Mutating a nanobody against a DUF4411 family protein

The surface covered here is a patch of helices edged by loops. Nonpolar side chains lie in its middle, and acidic and basic ones are scattered around them. It belongs to a DUF4411 family protein from Candidatus Woesearchaeota archaeon, and the binder is a nanobody. Structures and effects alike are computed, not measured: each effect comes from comparing how a structure prediction model scores the interfaces. Whether any of these designs binds in reality is unknown.

Target sequence: MKRLLLDTNIYGEMIFDAEYNLLKENIAKKVVVHGFKVVREELRDVPRSSRISGRNLRVALLHIYDEMVKKSYVDDSTIKDLAEKYYIQYKKNGGNHSRDKMTADFSVVACATIHQIDIVVSEDNKTMLIETAIKAYNLINKSLQKRTPNFIGYLEFKRLLLE
Starting nanobody: QVQLQESGGGLVQPGGSLRLSCAASGRTLSGYVLSWFRQAPGKEREFVATARWSDDNTFYADSVQGRFTVSRDNAKNTVYLQMNSLKPEDTAVYYCAISRSYLLLEKNAYWGQGTQVTVSS

Here is the predicted structure of the unmutated complex.
Amino acid sequence: MKRLLLDTNIYGEMIFDAEYNLLKENIAKKVVVHGFKVVREELRDVPRSSRISGRNLRVALLHIYDEMVKKSYVDDSTIKDLAEKYYIQYKKNGGNHSRDKMTADFSVVACATIHQIDIVVSEDNKTMLIETAIKAYNLINKSLQKRTPNFIGYLEFKRLLLE
Amino acid sequence: QVQLQESGGGLVQPGGSLRLSCAASGRTLSGYVLSWFRQAPGKEREFVATARWSDDNTFYADSVQGRFTVSRDNAKNTVYLQMNSLKPEDTAVYYCAISRSYLLLEKNAYWGQGTQVTVSS
């Protein structure tokens, strides 16, 4: 079964998807979802007073994560070091965002790379998935003899689950 | 780069109505999620409503469901928040925001400057 790491924004897409129960059922059958503490912390940052359809939104997002994620990783020094290598190379490639803006996204990709995740699912086209960042992942990972995960968006993720 | 400008706030009596506007400039909003948030003095910012630009599905916070309605004008690149049956608890600064994902769960969301709504006798 394919091993997936879902970026924070994918959980946001799922909670508003009318087909969520069908997606959840197919996720359990077709893929293995891995988690990352950085992603869980970002889900927790949704304002606590937000309620939709009788549910606290923050609690609902964390519940979806905790039910779906089979194994979760922490942002250890190995992940941090690889993420920093991505940032340095990203800047060499002409990237213009600060380290503070890019670090969480690069840690997600570093986590997926170190733990040999097959697919990272994300809608983050301005940071994680921008061309200068993708080039950095490929260059650094090749030099370290590591495989860069595939990247897909939410629509392709749904197609994967429902075909 | 996208710039957002809210307007239409003001003082209104309980039971009254206001229509907020959020005009976007700089690009078309196709594929974007538009959201309204509000923040009352001394409280955390609170979700109000969200919709993807090309999708008629709008999701509302429970506190405003049935009283507030989101609409949009594609030609003017503008989103509206129609607020009916206003209550003192609706008093807040209202912000519009856009991002590529729901709930602003990406780093590069764009925010307006906010418009004050005050509901008072």
């Amino acid at each position: 079964m394919k091993r997936l790491l879902l970026d924070t924004n994918i959980y946001g897409e799922m909670i508003f998807d009318a087909e969520y129960n069908l997606l959840k059922e197919n996720i359990a059958k077709k893929v293995v979802v891995h988690g990352f503490k950085v992603v869980r912390e970002e889900l927790r940052d949704v304002p606590r007073s937000s309620r939709i359809s009788g549910r606290n939104l923050r609690v609902a997002l964390l519940h979806i994560y905790d039910e779906m994620v089979k194994k979760s990783y922490v942002d250890d020094s190995t992940i941090k070091d690889l993420a920093e290598k991505y940032y340095i190379q990203y800047k060499k490639n002409g990237g213009n965002h600060s380290r503070d803006k890019m670090t969480a996204d690069f840690s997600v990709v570093a986590c997926a790379t170190i733990h040999q995740i097959d697919i990272v699912v994300s809608e983050d086209n301005k940071t994680m998935l921008i061309e200068t960042a993708i080039k950095a992942y490929n260059l650094i990972n090749k030099s370290l003899q590591k495989r860069t995960p595939n990247f897909i968006g939410y629509l392709e993720f749904k197609r994967l689950l429902l075909e | 780069q996208v710039q957002l400008q809210e307007s239409g706030g003001g003082l209104v009596q309980p039971g009254g109505s206001l229509r907020l506007s959020c005009a976007a400039s700089g690009r078309t909003l196709s594929g974007y999620v538009l959201s309204w948030f509000r923040q009352a003095p001394g409280k955390e910012r609170e979700f109000v409503a969200t919709a993807r630009w090309s999708d008629d599905n709008t999701f509302y916070a429970d506190s405003v469901q049935g009283r507030f309605t989101v609409s949009r004008d594609n030609a003017k690149n503008t989103v509206y928040l129609q607020m009916n049956s206003l209550k003192p608890e609706d008093t807040a600064v209202y912000y519009c925001a856009i991002s590529r994902s729901y709930l602003l769960l990406e780093k590069n969301a764009y925010w307006g400057q906010g418009t004050q709504v005050t509901v008072s006798s």

Numbering runs sequentially along each chain. In the starting model, CDR3 does much of the work. Tyr102 lies against the target's Gly12, Glu13 and Phe16, Leu103 against its Phe16 and Leu57, and Leu105 against its Thr8 and Asn9. Lys107 forms a salt bridge with the target's Glu42, while Glu106 sits near its Asp124, a like charge. From CDR2, Arg52 pairs with the target's Glu13 and Phe59 covers its Phe16. Framework residues Phe47 and Asp62 hold the loop around the target's Ile52.

1. As long as aspartate in place of Tyr102 and arginine in place of Tyr110 are included, the mutant is predicted to fall far behind the parent, which stands. Both positions are in CDR3. Tyr102 contacts the target's Gly12, Glu13 and Phe16, and Tyr110 hydrogen-bonds to its Lys126. The mutant has no reliable predicted placement, so its new contacts can't be read. Aspartate probably suits this spot badly, being a negative charge beside Glu13.

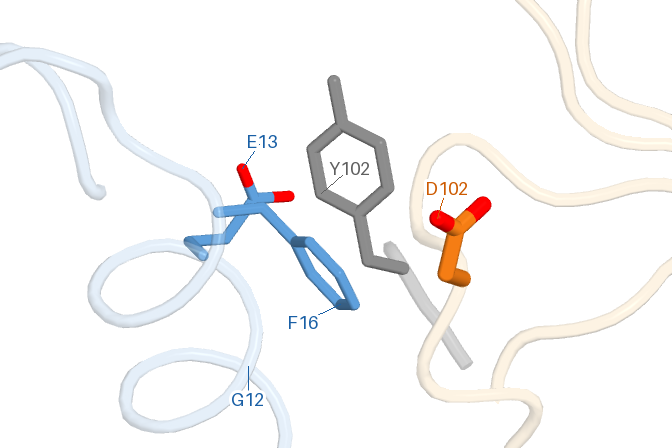
Aspartate (orange) in place of Tyr102 (gray), with the target's Gly12, Glu13 and Phe16 in blue. Only one of the repeated predictions is pictured each time, with dashes for its possible hydrogen bonds; the description keeps to bonds found in a majority of the models.

2. If asparagine replaces Glu106 and leucine replaces Tyr110, both in CDR3, predicted binding stays about flat, and the parent is kept. Neither new side chain holds a lasting contact. The hydrogen bond from Tyr110 to the target's Lys126 is gone, but so is the negative charge near its Asp124. Those two changes may roughly cancel.

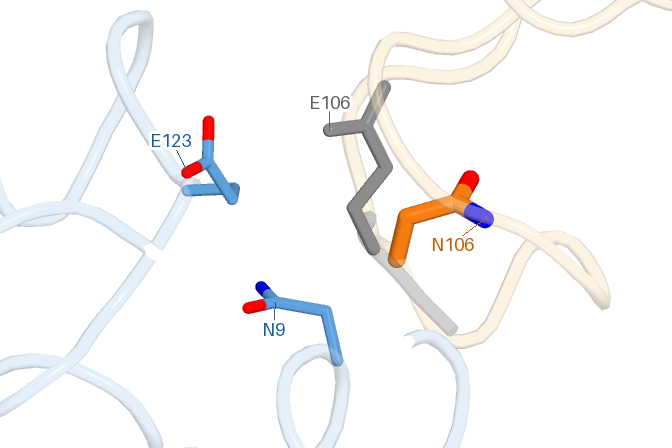
Asparagine in place of Glu106, with the target's Asn9 and Glu123.

3. Note re alanine in place of Ser99, phenylalanine in place of Tyr102, serine in place of Leu105 and leucine in place of Glu106: together they are predicted to weaken affinity for the target, so the parent stays. All four are in CDR3. Phe102 now meets the target's Phe16 and Leu57, but Ser105 loses Leu105's contacts with Thr8 and Asn9, and the unchanged Leu103 lets go of Phe16 and Leu57. Ala99 and Leu106 add no steady contact. Small gains by Ser101 at Glu13 and Tyr110 at Lys126 probably don't repay the lost nonpolar contact.

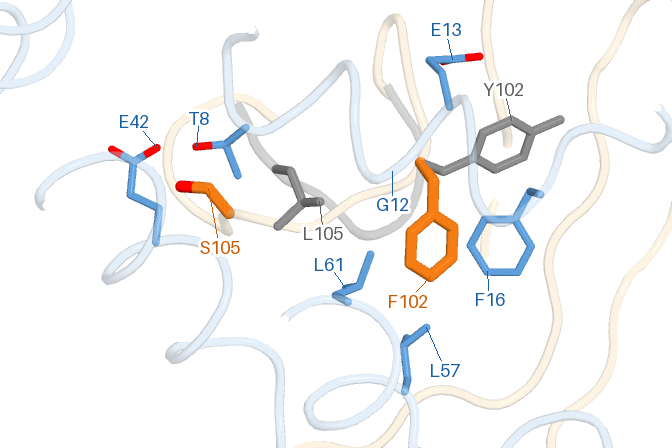
Phenylalanine in place of Tyr102 and serine in place of Leu105, with the target's Thr8, Gly12, Glu13, Phe16, Glu42, Leu57 and Leu61.

4. As long as tryptophan in place of Tyr102 and serine in place of Lys107 are present, the mutant is expected to underperform the parent by a wide margin, and it is dropped. Lys107, in CDR3, pairs with the target's Glu42 and lies along its Lys101. No dependable arrangement is predicted for the mutant. Serine carries no charge to answer Glu42, which may be part of the trouble; the larger ring at 102 can't be judged separately.

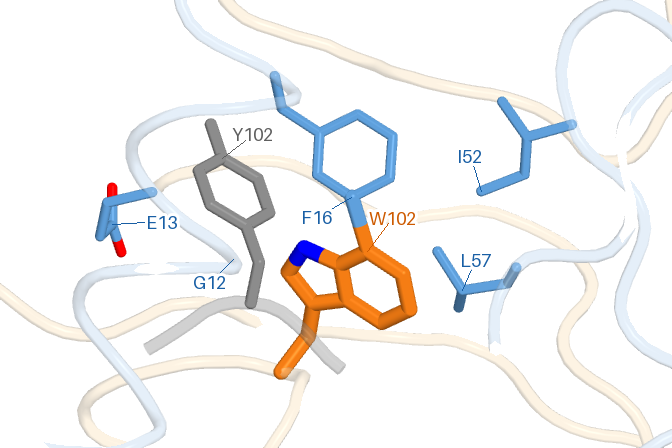
Tryptophan in place of Tyr102, with the target's Gly12, Glu13, Phe16, Ile52 and Leu57.

5. If aspartate replaces Arg52 and leucine replaces Phe59, predicted binding goes down sharply, and the parent remains. Both positions are in CDR2, where Arg52 forms a salt bridge with the target's Glu13 and Phe59 lies on its Phe16. The model can't settle the mutant on the target. Aspartate turns an attraction to Glu13 into a likely repulsion.

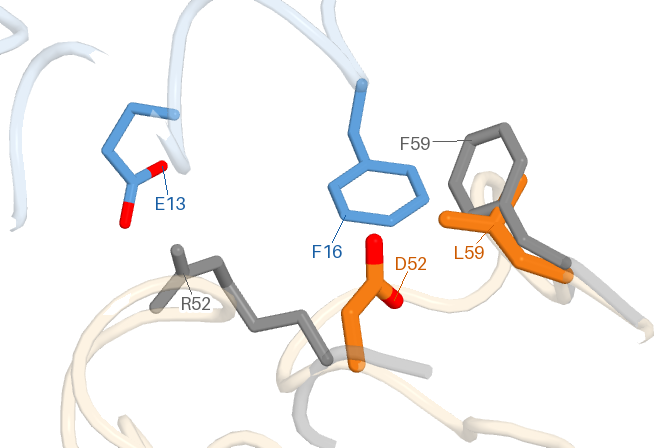
Aspartate in place of Arg52 and leucine in place of Phe59, the mutant laid onto the earlier design's pose, with the target's Glu13 and Phe16.

6. Note re asparagine in place of Phe59, aspartate in place of Ser101, serine in place of Tyr102 and phenylalanine in place of Leu103: the set is predicted to weaken affinity severely, and the parent is unchanged. In the parent, Phe59, Tyr102 and Leu103 all meet the target's Phe16, while Ser101 touches its Asn9. The mutant's own contacts are too uncertain to describe. Swapping two aromatic rings for small polar groups probably leaves Phe16 poorly covered.

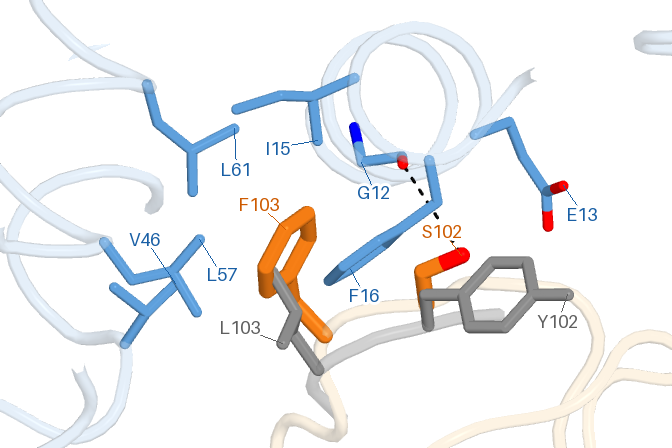
Serine in place of Tyr102 and phenylalanine in place of Leu103, with the target's Gly12, Glu13, Ile15, Phe16, Val46, Leu57 and Leu61.

7. As long as methionine in place of Arg52, aspartate in place of Arg100, tyrosine in place of Leu105 and arginine in place of Lys107 are included, the mutant is predicted to trail the parent badly, and it isn't kept. Arg52 pairs with the target's Glu13, and Arg100, in CDR3, grazes its Glu13, Glu123 and Asn125. The mutant's placement is unreliable. Two positive charges facing acidic residues are lost, one of them reversed, which likely hurts. Arg107 keeps its charge, and its share is unclear.

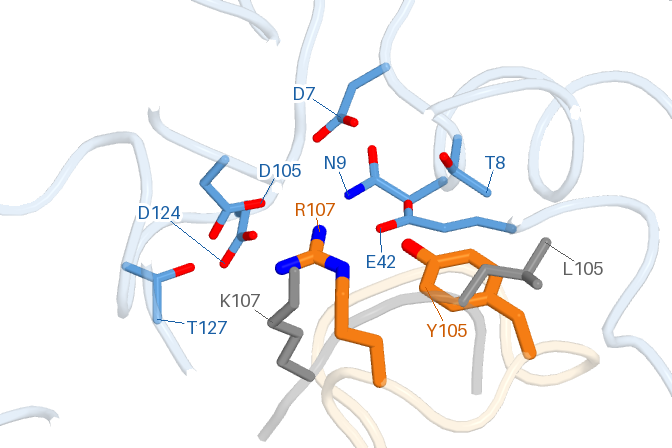
Tyrosine in place of Leu105 and arginine in place of Lys107, the mutant laid onto the earlier design's pose, with the target's Asp7, Thr8, Asn9, Glu42, Asp105, Asp124 and Thr127.

8. If leucine replaces Phe59 and glycine replaces Ser101, binding is predicted to go down, and the parent holds. Leu59 still rests on the target's Phe16, but Gly101 has no side chain with which to keep Ser101's contact with Asn9. A smaller, non-aromatic group at 59 may also cover Phe16 less well.

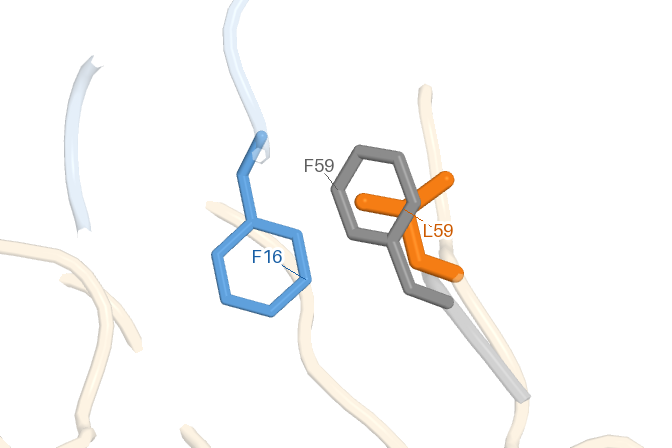
Leucine in place of Phe59, with the target's Phe16.

9. Note re tryptophan in place of Tyr102, lysine in place of Leu105 and isoleucine in place of Tyr110: they are predicted to weaken affinity greatly, and the parent stays. Yet Trp102 hydrogen-bonds to the target's Glu13 and still covers Phe16, while Lys105 forms a salt bridge with Glu42 and touches Thr8. Ile110 loses the hydrogen bond to Lys126. These contacts don't account for so large a drop.

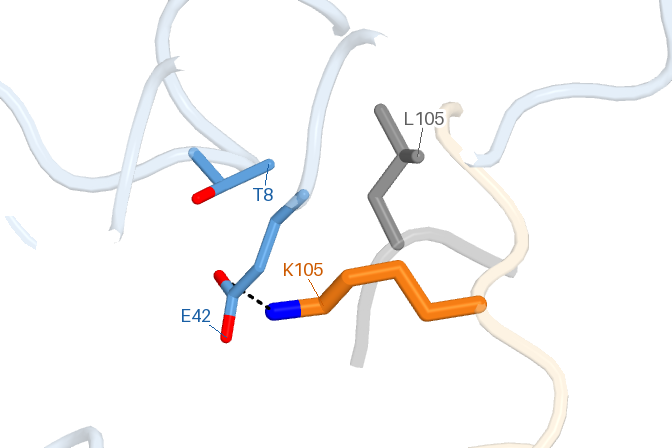
Lysine in place of Leu105, the old binder laid onto the new pose, with the target's Thr8 and Glu42.

10. As long as leucine in place of Arg100 and asparagine in place of Lys107 are present, the mutant is expected to underperform the parent, which is retained. Leu100 now lies on the target's Lys126. Asn107 only brushes Lys101 and no longer pairs with Glu42. Leu103 moves from Phe16 and Leu57 to Thr8 and Gly12. Losing two positive charges near an acidic surface is a likely cause.

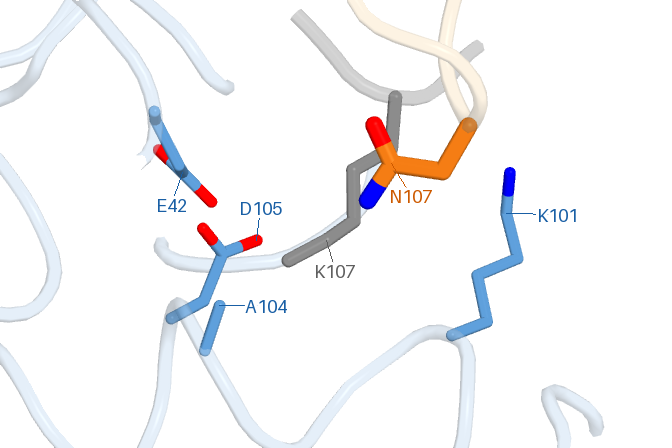
Asparagine in place of Lys107, with the target's Glu42, Lys101, Ala104 and Asp105.

11. If threonine replaces Leu105 and tyrosine replaces Glu106, predicted binding goes up, and this mutant becomes the new parent. Thr105 gives up the contacts with the target's Thr8 and Asn9, but Tyr106 settles against its Val46 and Pro47. Elsewhere, Asp62 gains a salt bridge with the target's Arg51 and Arg100 one with its Glu123, while Glu44 and Phe47 lose hydrogen bonds to the loop. An aromatic ring probably suits this nonpolar spot better than a charge, though the two mutations aren't separated.

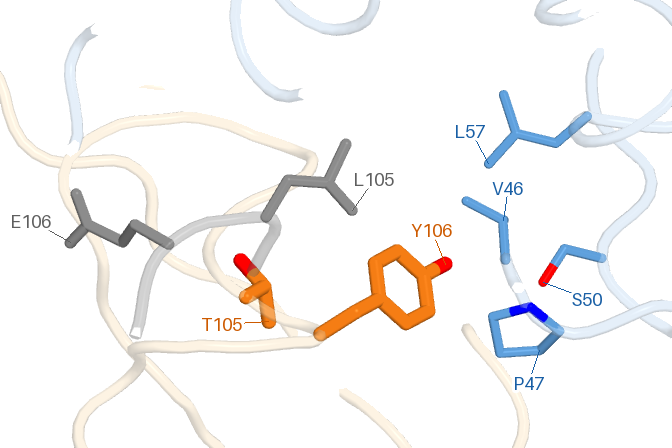
Threonine in place of Leu105 and tyrosine in place of Glu106, the old binder laid onto the new pose, with the target's Val46, Pro47, Ser50 and Leu57.

12. Note re lysine in place of Leu103, valine in place of Leu104, leucine in place of Tyr106 and tyrosine in place of Asn108: this CDR3 set is predicted to weaken affinity drastically, and the parent survives. There, Leu103 sits among the target's Thr8, Gly12 and Leu61, Leu104 touches Asn9, Glu123 and Asp124, and Asn108 hydrogen-bonds to several residues, including Lys101. The mutant gives no trustworthy contacts. A charged lysine is probably a poor match for Leu103's partly nonpolar surroundings.

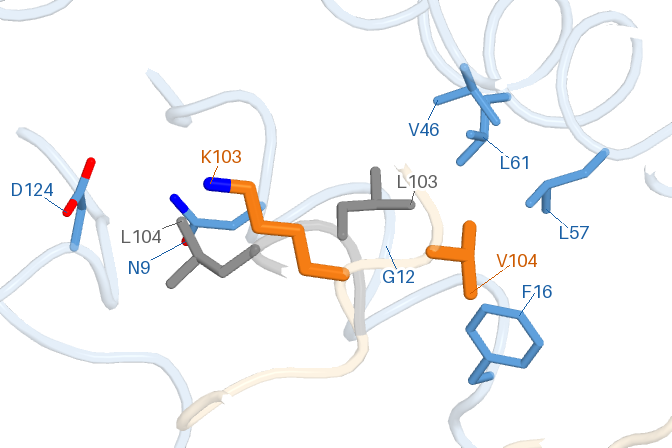
Lysine in place of Leu103 and valine in place of Leu104, the mutant laid onto the earlier design's pose, with the target's Asn9, Gly12, Phe16, Val46, Leu57, Leu61 and Asp124.

13. As long as alanine in place of Ser101 and phenylalanine in place of Tyr102 are included, the mutant is predicted to fall far short of the parent, which stays. Ala101 still touches the target's Glu13 and Glu123. Phe102 keeps its backbone hydrogen bond to Glu13 and its contact with Phe16. The only listed loss is Asn108's hydrogen bond to Lys101, so the contacts leave the size of the fall unexplained.

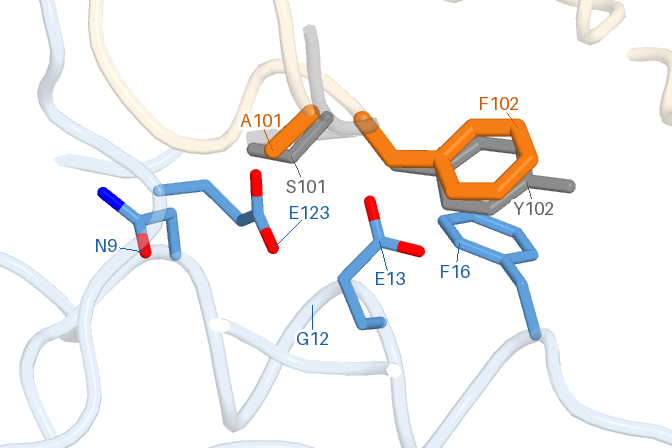
Alanine in place of Ser101 and phenylalanine in place of Tyr102, with the target's Asn9, Gly12, Glu13, Phe16 and Glu123.

14. If asparagine replaces Thr28, serine replaces Asp55, alanine replaces Ser101 and proline replaces Ala109, binding is predicted to go up, and all four mutations pass into the new parent. Positions 28, in CDR1, and 55, in CDR2, make no steady contact before or after. Ala101 keeps the target's Glu13 and Glu123. Pro109 gains a backbone hydrogen bond to Lys126, where Ala109 only grazed it, while Asn108 loses one to Thr127. The new bond may help, but no single mutation can be credited.

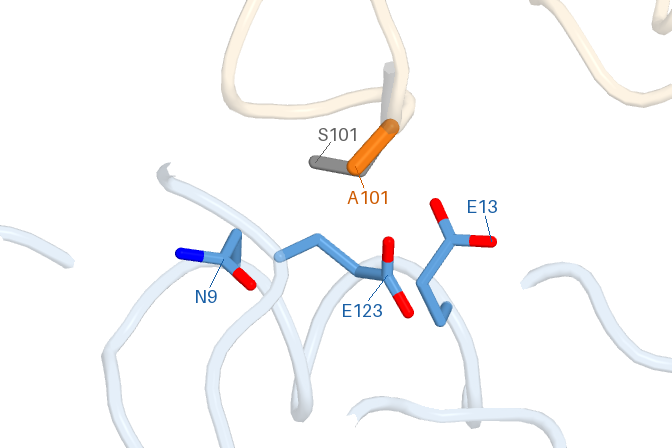
Alanine in place of Ser101, with the target's Asn9, Glu13 and Glu123.

15. Note re valine in place of Asn57 and tryptophan in place of Leu103: the pair is predicted to weaken affinity heavily, and the parent is kept. The whole binder shifts. Trp103 reaches the target's Phe16 but abandons Thr8, Asn9, Gly12 and Leu61, and Leu104 leaves Asn9 and Glu123. Val57, in CDR2, loses even a passing touch on Phe16. Lys107 regains its salt bridge with Glu42, evidently without making up the difference. Tryptophan is probably too bulky for leucine's place.

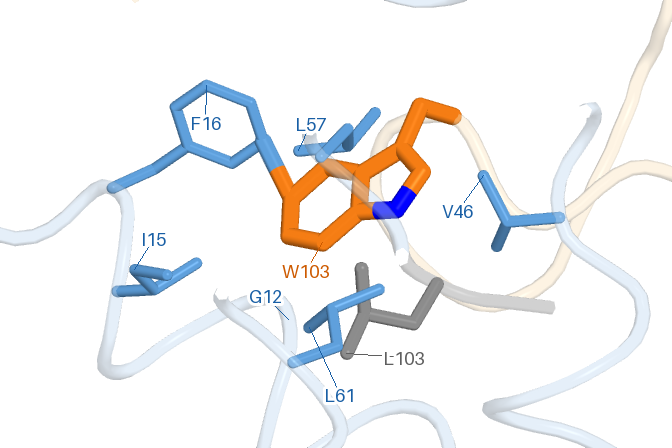
Tryptophan in place of Leu103, the old binder laid onto the new pose, with the target's Gly12, Ile15, Phe16, Val46, Leu57 and Leu61.

16. As long as glutamine in place of Asn57, alanine in place of Ser99 and phenylalanine in place of Tyr102 are present, the mutant is expected to outbind the parent, and it takes over that role. Gln57's side chain hydrogen-bonds to the backbone of the target's Phe16. Phe102 keeps its backbone hydrogen bond to Glu13 and now meets Phe16, Ile52 and Leu57. Ala99 makes no steady contact. Lys107 trades a salt bridge with Asp124 for one with Glu42. A nonpolar ring likely suits those nonpolar neighbors, though the mutations arrive together.

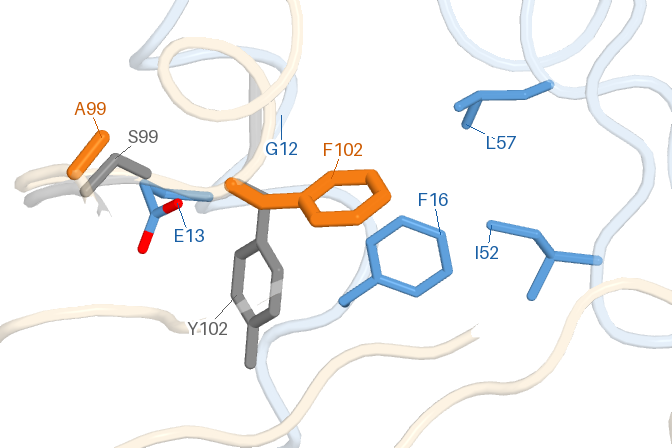
Alanine in place of Ser99 and phenylalanine in place of Tyr102, with the target's Gly12, Glu13, Phe16, Ile52 and Leu57.

17. If glycine replaces Ser54, serine replaces Ala101 and alanine replaces Pro109, predicted binding goes down, and the parent is retained. Ser101 holds the target's Glu13 but loses Asn9 and Glu123. Ala109 gives up the backbone hydrogen bond to Lys126, and Tyr106 lets go of Val46 and Ser50. Position 54, in CDR2, is without steady contact either way. Lys107 and Asn108 gain polar contacts, but the losses probably outweigh them.

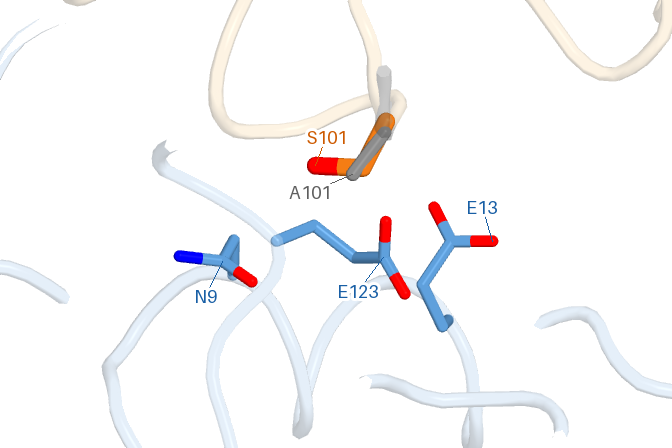
Serine in place of Ala101, with the target's Asn9, Glu13 and Glu123.

18. Note re aspartate in place of Phe59, proline in place of Ala101, leucine in place of Phe102 and tyrosine in place of Asn108: together they are predicted to weaken affinity profoundly, and the parent stands. In it, Phe59 covers the target's Phe16 and Ile52, and Phe102 meets those two and Leu57. The mutant has no credible predicted placement. Putting a charge at 59 and removing the ring at 102 probably strips the aromatic cover from this nonpolar area.

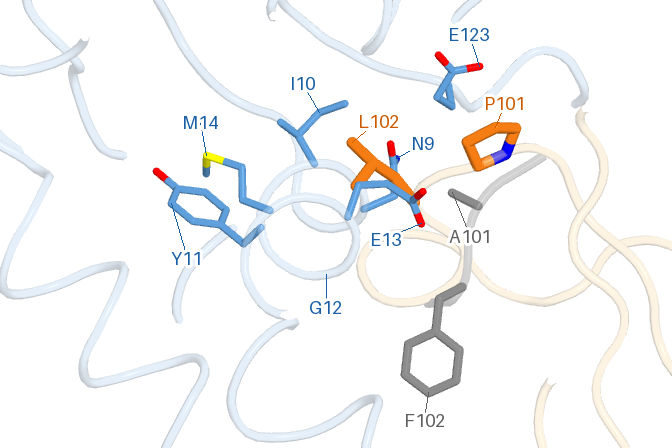
Proline in place of Ala101 and leucine in place of Phe102, the mutant laid onto the earlier design's pose, with the target's Asn9, Ile10, Tyr11, Gly12, Glu13, Met14 and Glu123.

The best design is therefore the mutant from paragraph 16, which also carries the mutations from paragraphs 11 and 14. It is predicted to bind far better than the starting nanobody, with a confidently modelled interface.

Final nanobody: QVQLQESGGGLVQPGGSLRLSCAASGRNLSGYVLSWFRQAPGKEREFVATARWSSDQTFYADSVQGRFTVSRDNAKNTVYLQMNSLKPEDTAVYYCAIARAFLLTYKNPYWGQGTQVTVSS

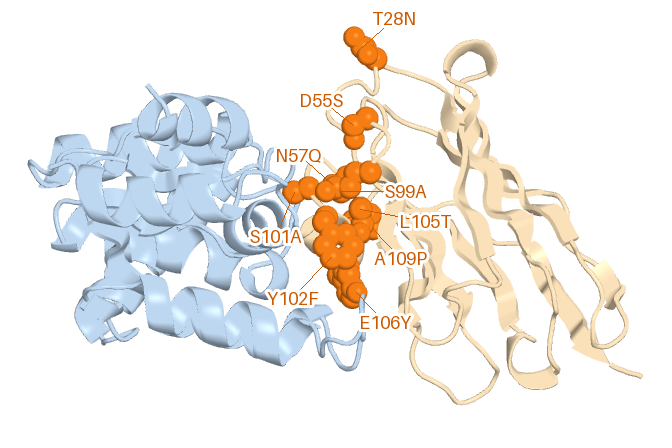
The whole final complex, target pale blue and binder pale orange, with the side chains that differ from the start as orange spheres.

What this target wants, as far as the predictions show, is a nonpolar center with charges matched around it. They favor phenylalanine at binder positions 59 and 102, over the target's Phe16 and Ile52. At 102, though, phenylalanine also appears in two losing mutants, so its value seems to depend on its companions. Leucine at 103 is favored over phenylalanine, lysine or tryptophan, and tyrosine at 106 suits the target's Val46 and Pro47.

Around that center, the predictions favor arginine at 52 and 100, facing the target's Glu13 and Glu123, and lysine at 107, facing its Glu42 and Asp105. Every mutant that changes one of these three does worse, always alongside other mutations. Glutamine at 57, asparagine at 108 and proline at 109 add hydrogen bonds in the best model. Position 101 favors a small residue, with alanine in the best design, while position 105 can apparently do without a steady contact.

What to avoid is negative charge near Glu13 and Glu123, and polar or charged groups in place of the central nonpolar ones. Since every mutant combines several mutations, these are leanings rather than proven effects of single residues.